Reading a minibinder's interface with a HIT family protein

An arginine in a surface loop was the most distinctive residue of this site, offering a partner a positive charge, hydrogen-bond donors and a long flank to lie against. It belonged to the target, a HIT family protein from Flavobacteriales. All structures and changes in binding described here were predicted, and none was measured.

Target sequence: MTSIFSKIVKNELNCFKIHEDKNHLAFLDIRPNTKGHTLCIPKKENDYIFDLSEKEFLDLMKFARIVAVGLKKVIDCSRIAISVVGLEINHTHIHLIPINSMDDLNFNYNVSFSEEEMKNIAEKIKDSISY

Starting minibinder, 91 residues: MEYELLERYKLVKEEDGKRYVRVLEVYRADGELRAYQLTAVYKDGKVIKEFKRPRGKVPRWQVDMLKYQFDSIHDEDPDFDLKKYKVSPLD

That arginine, target R31, formed hydrogen bonds with binder Q37 and the backbones of binder A35 and P54. On the binder's fourth strand, F51 lay against target L87, E88 and F107, while binder R53 formed a salt bridge with target E88. The binder's helix placed W61 among target F16, I30, S114, E115 and M118, then ran toward the target's N-terminus. Each round edited the best design so far, called the reference. Edits always refer to the binder, as do residues not marked as the target's.

In round 1, F51W/E76M, engineered into the reference, loosened predicted binding. The larger ring at 51 kept its neighbors, reached target V85 and hydrogen-bonded to target E88, but R53 lost its salt bridge to that glutamate. On the helix, M76 touched target M1 and gave up the salt bridge to target K7, which paired with D75 instead. The new contacts apparently did not repay the losses, and the starting design stayed the reference.

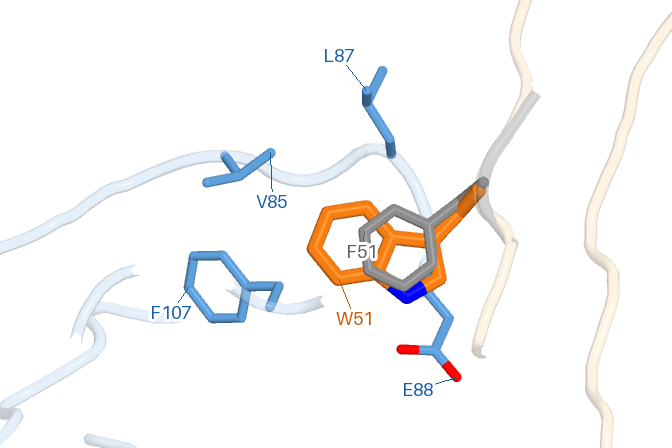
F51W beside target V85, L87, E88 and F107, with the old side chain gray, the new one orange and target residues blue. The close-ups each come from a single predicted structure, whose polar contacts are dashed; a bond that most other predictions lack is treated as absent in the text.

Round 2 tried K13W/W61N, and the prediction, in two words, was much worse. No reliable bound arrangement emerged. K13, on the first strand, had made no steady contact, whereas W61 had combined broad packing with a hydrogen bond to the backbone of target F113. A small, polar asparagine could hardly cover that surface, making it the likelier cause.

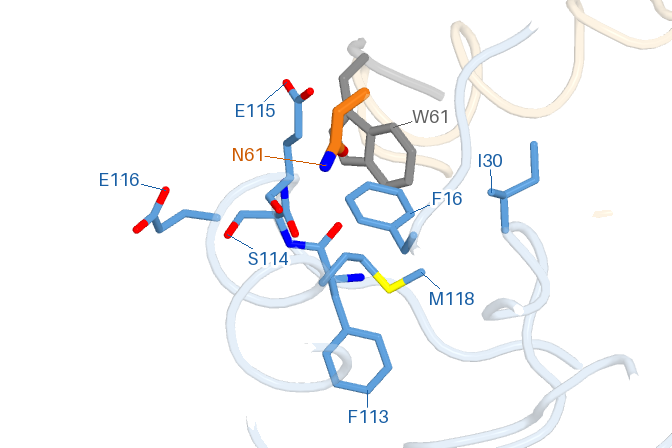
W61N laid onto the earlier pose, near target F16, I30, F113 and M118.

In round 3, the binder carrying G56H/Q62R was predicted to underperform the reference badly. Loop residue G56 had only grazed target R31 and N110, while helix residue Q62 had hydrogen-bonded to the backbone of target I30. Added bulk and positive charge near target R31 may have been unwelcome, but the variant could not be placed with confidence.

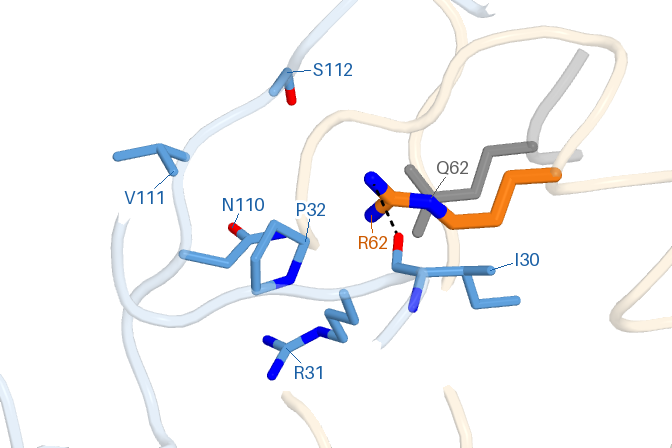
Q62R with target I30, R31, P32 and N110.

The K57A/W61L variant of round 4 was expected to bind far worse, and its position on the target was uncertain. Loop residue K57 had bonded to target N110 through its backbone, which alanine could in principle still do. Suspicion therefore fell on leucine, which is hydrophobic but lacks tryptophan's broad face and ring NH.

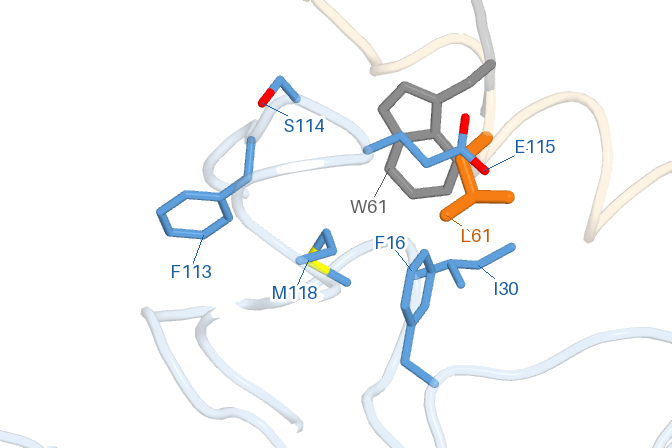
W61L laid onto the earlier pose, among target F16, I30, F113 and M118.

Round 5 flagged P54G/G56S as probably tighter than the reference. In this loop, G54 kept the backbone hydrogen bond to target R31 and replaced proline's packing against target N108 with another backbone bond. Glycine has the amide hydrogen and the flexibility that proline lacks. S56 hydrogen-bonded to target R31 and N110, and nearby R53 gained a salt bridge to target D29. A better-connected polar network plausibly explained the gain, though neither edit was tested alone. Both were carried forward.

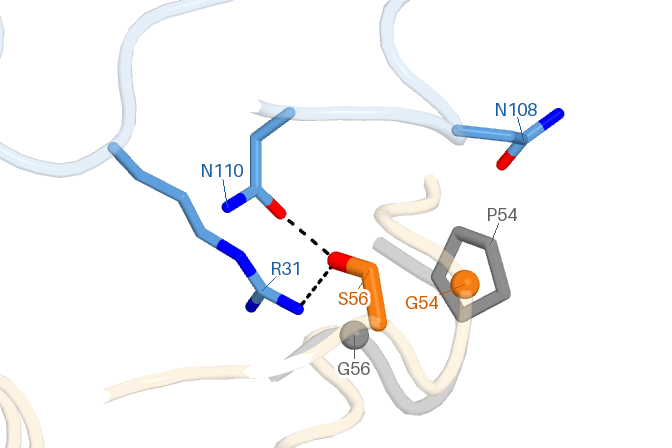
P54G/G56S with target R31, N108 and N110.

Built into that reference in round 6, Y9L/R53K/S56G/S72T tightened predicted binding again. K53 still lay against target R31 and now bonded to the backbone of target F107, but lost arginine's salt bridges to target D29 and E88. G56 surrendered serine's hydrogen bonds, and T72 on the helix stayed against target K7 without bonding to it. Position 9, on the first strand, had no steady contact before or after. These changes, mostly losses, did not explain the improvement. All four edits entered the reference.

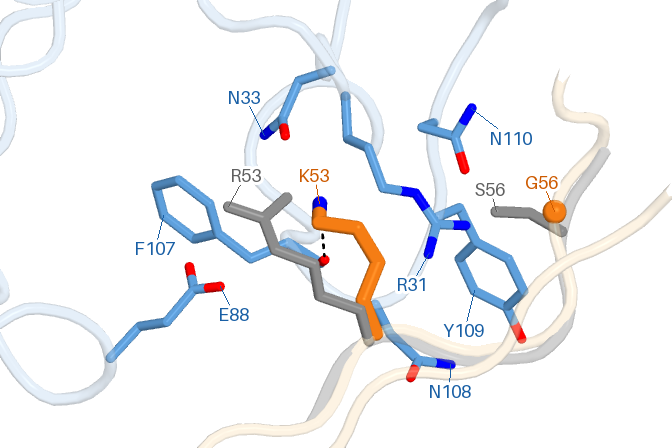
R53K/S56G with target R31, E88, F107 and N110.

Round 7 introduced E15Y/K49R/K53H/M65K, and the computed verdict was far worse, with no dependable complex. E15 had made no steady contact, but K49 on the fourth strand had met target L87 and N90. Histidine shortened the reach at 53, and lysine put a charge where helix residue M65 had rested on hydrophobic target I30. Any of these could have contributed.

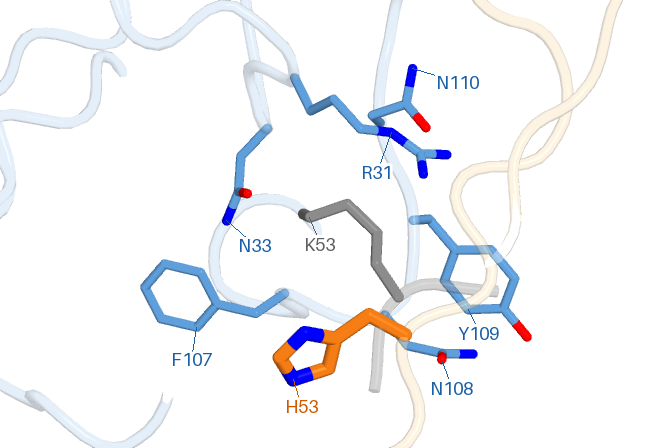
K53H laid onto the earlier pose, near target R31, F107 and N108.

Assessed in round 8, K53V/Y68I fell short of the reference in predicted binding. V53 touched target R31 and Y109, but its nonpolar side chain could not keep the hydrogen bond to target F107. On the helix, I68 scarcely reached target L13, which tyrosine had contacted, and M65 left target I30, although Q69 gained target I4. Shorter, branched side chains seemed a poorer fit at one or both positions.

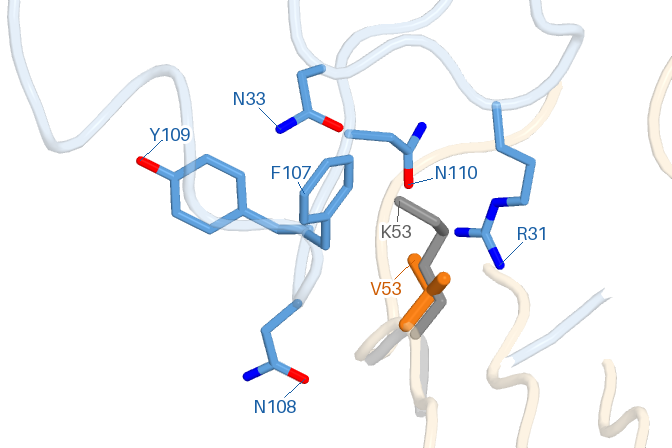
K53V with target R31, F107 and Y109.

The F51Q/K57V variant of round 9 was predicted to bind much more weakly and found no convincing placement. Glutamine removed the aromatic face that had met target L87 and F107, a plausible cause. Branched valine might also have constrained the loop backbone that bonded to target N110.

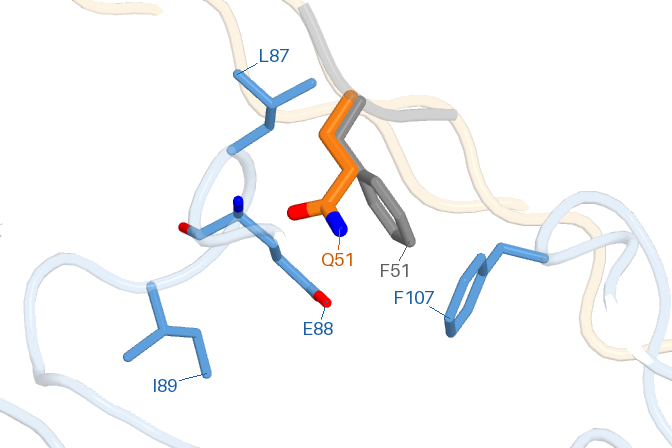
F51Q laid onto the earlier pose, beside target L87, E88, I89 and F107.

Round 10 marked F51R/L66Q as far looser in prediction, again without a trustworthy complex. Arginine brought a charge to a largely hydrophobic patch, and having target E88 nearby evidently did not rescue it. L66 had only brushed target I30 and R31, so any harm from glutamine may have involved the helix's packing within the binder.

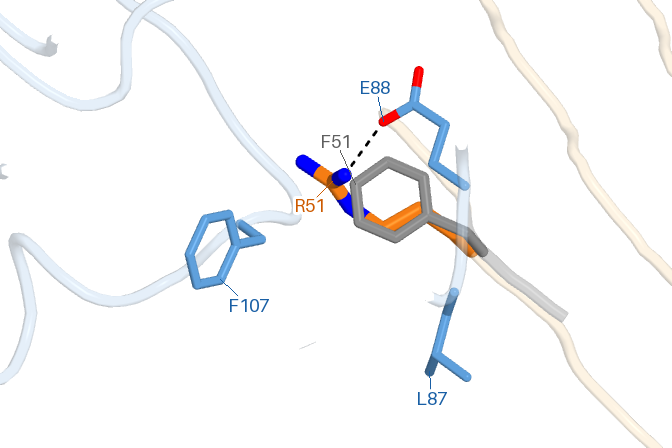
F51R with target L87, E88 and F107.

Introduced in round 11, K53R/Y68Q strengthened modelled binding. The restored arginine again formed salt bridges with target D29 and E88 and bonded to the backbone of target R31, a role suited to its broad, hydrogen-donating tip. Q68 kept contact with target L13 and Q69 gained target I4, while G54 lost a backbone-to-backbone bond with target N108. The salt bridges offered a tempting explanation, but round 6 had improved while losing them, and Q68 could share the credit. This design became the reference.

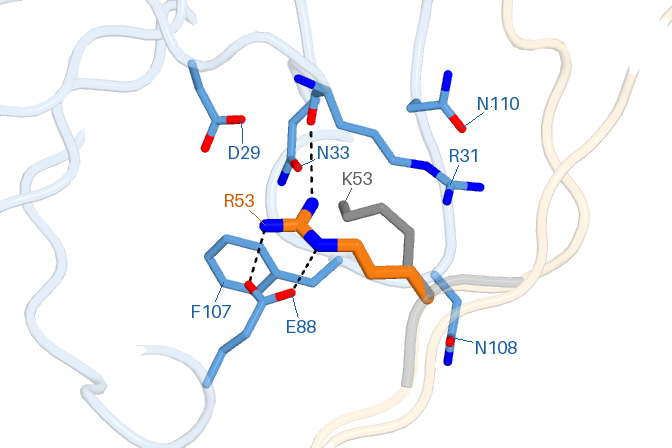
K53R with target D29, R31, E88 and F107.

Round 12 brought K49D/R55W, whose predicted binding was, in short, much poorer. The bound geometry was unresolved. Aspartate lacks the long hydrocarbon stem with which lysine could lean on target L87, and it reversed the charge near target E88. Loop residue R55 had hardly touched target R31, so the contacts said little about tryptophan there.

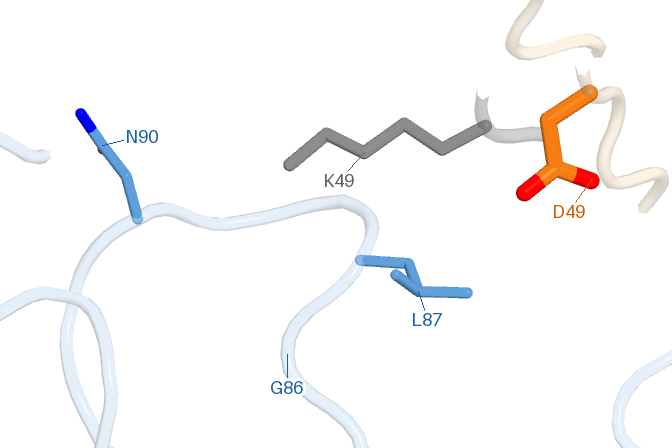
K49D with target G86, L87 and N90.

With A35Q/R53H in round 13, the binder was computed to trail the reference by a wide margin and could not be reliably positioned. Histidine, shorter and mostly neutral, was unlikely to bridge target D29 and E88. Glutamine on the third strand may also have crowded the spot where the backbone of A35 had met target R31.

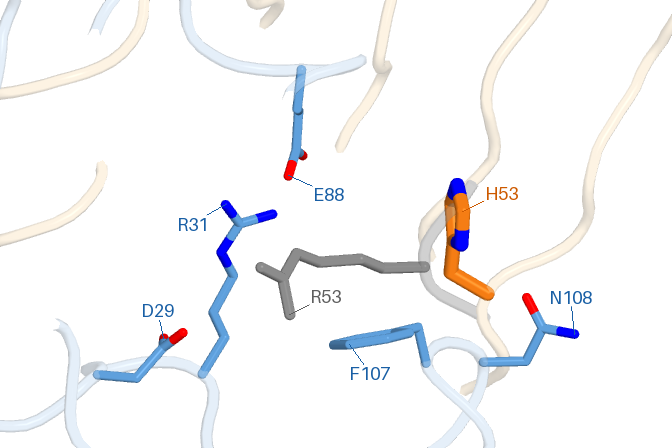
R53H with target D29, R31, E88 and F107.

The Q37D/F51K/R55E/G56Y variant of round 14 was expected to bind far less well. D37, on the third strand, turned a hydrogen bond with target R31 into a salt bridge, but the binder shifted. K51 and E55 held no steady contact, and Y56 only skimmed target R31. K13 found new partners, while A35 lost its bond to target R31, and R22 and T39 lost theirs with target E88, a backbone bond and a packing contact respectively. An attractive charge pair apparently could not offset so much disruption.

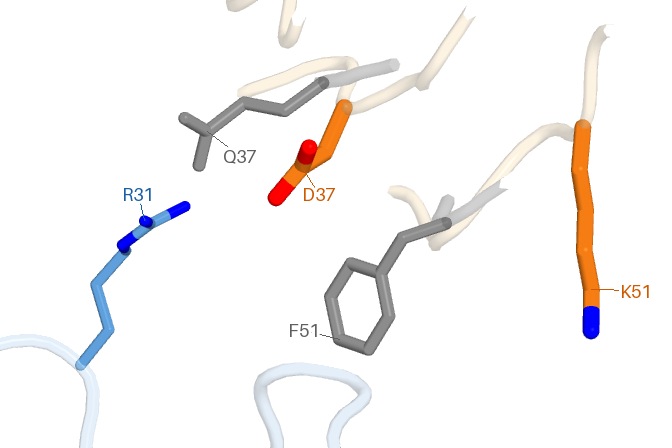
F51K and Q37D near target R31, with the old binder laid onto the new pose.

Round 15 flagged G54P/T72D as much looser in predicted binding. Proline again lay against target N108 instead of bonding to it, and R53 lost its links to target D29 and the backbone of target R31, reversing gains seen in round 5. R22 also lost its bond to target E88. D72 scarcely met target K7 despite their opposite charges. A stiffer loop, poorer helix packing or both could have been responsible.

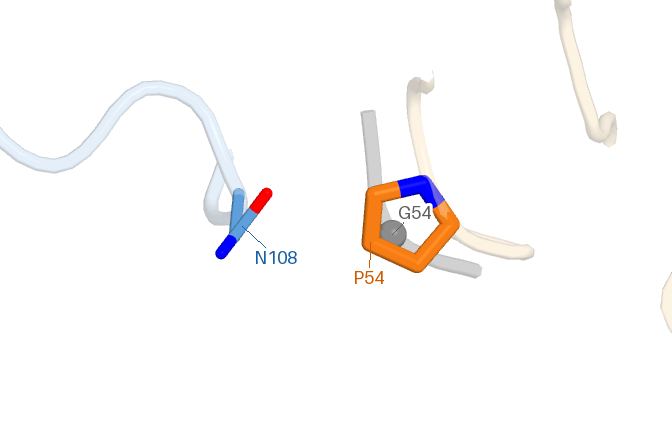
G54P beside target N108.

Placed in the reference in round 16, F51K/W61I sharply weakened predicted binding and left no credible bound model. Both aromatic contacts were replaced at once, the strand's by a charged chain and the helix's by a smaller branched one. The result agreed with earlier rounds at these positions without separating their contributions.

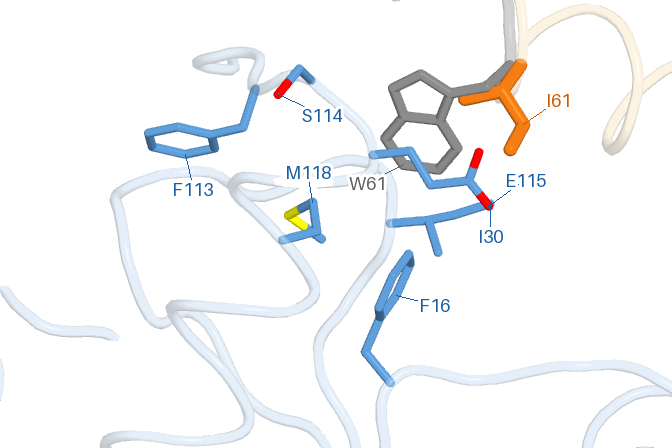
W61I laid onto the earlier pose, among target F16, I30, F113 and M118.

The best design was therefore that of round 11, which differed from the start by Y9L/P54G/Y68Q/S72T. It was predicted to bind far better than the starting design, with a confidently modelled interface.

Final sequence: MEYELLERLKLVKEEDGKRYVRVLEVYRADGELRAYQLTAVYKDGKVIKEFKRGRGKVPRWQVDMLKQQFDTIHDEDPDFDLKKYKVSPLD

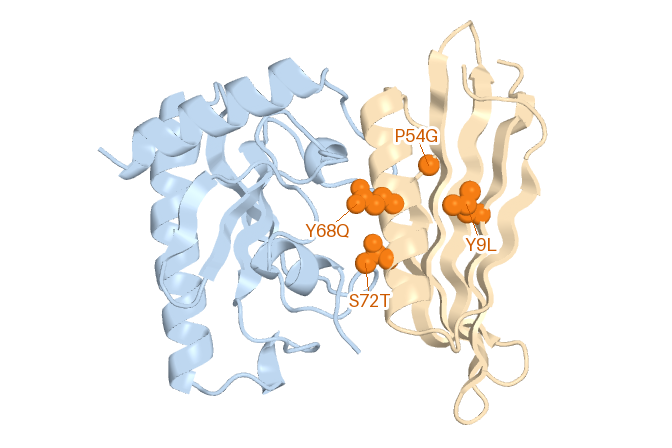
The whole final complex, with the target pale blue, the binder pale orange and side chains that differ from the start as orange spheres.

For this target, the predictions favored two aromatic anchors: tryptophan at binder position 61, against target F16, I30 and M118, and phenylalanine at 51, against target L87 and F107. Around target R31 they favored a polar network with small A35, hydrogen-bonding Q37, glycine at 54 and a long, positive side chain at 53, which in the best design was arginine bridging target D29 and E88. Support came from K49 on the strand and from Q62, M65, Q68, T72 and E76 along the helix. The predictions disfavored designs that replaced either anchor, put histidine or valine at 53, restored proline at 54, or placed aspartate at 37, 49 or 72. Because every round combined edits, each of these preferences remained an inference.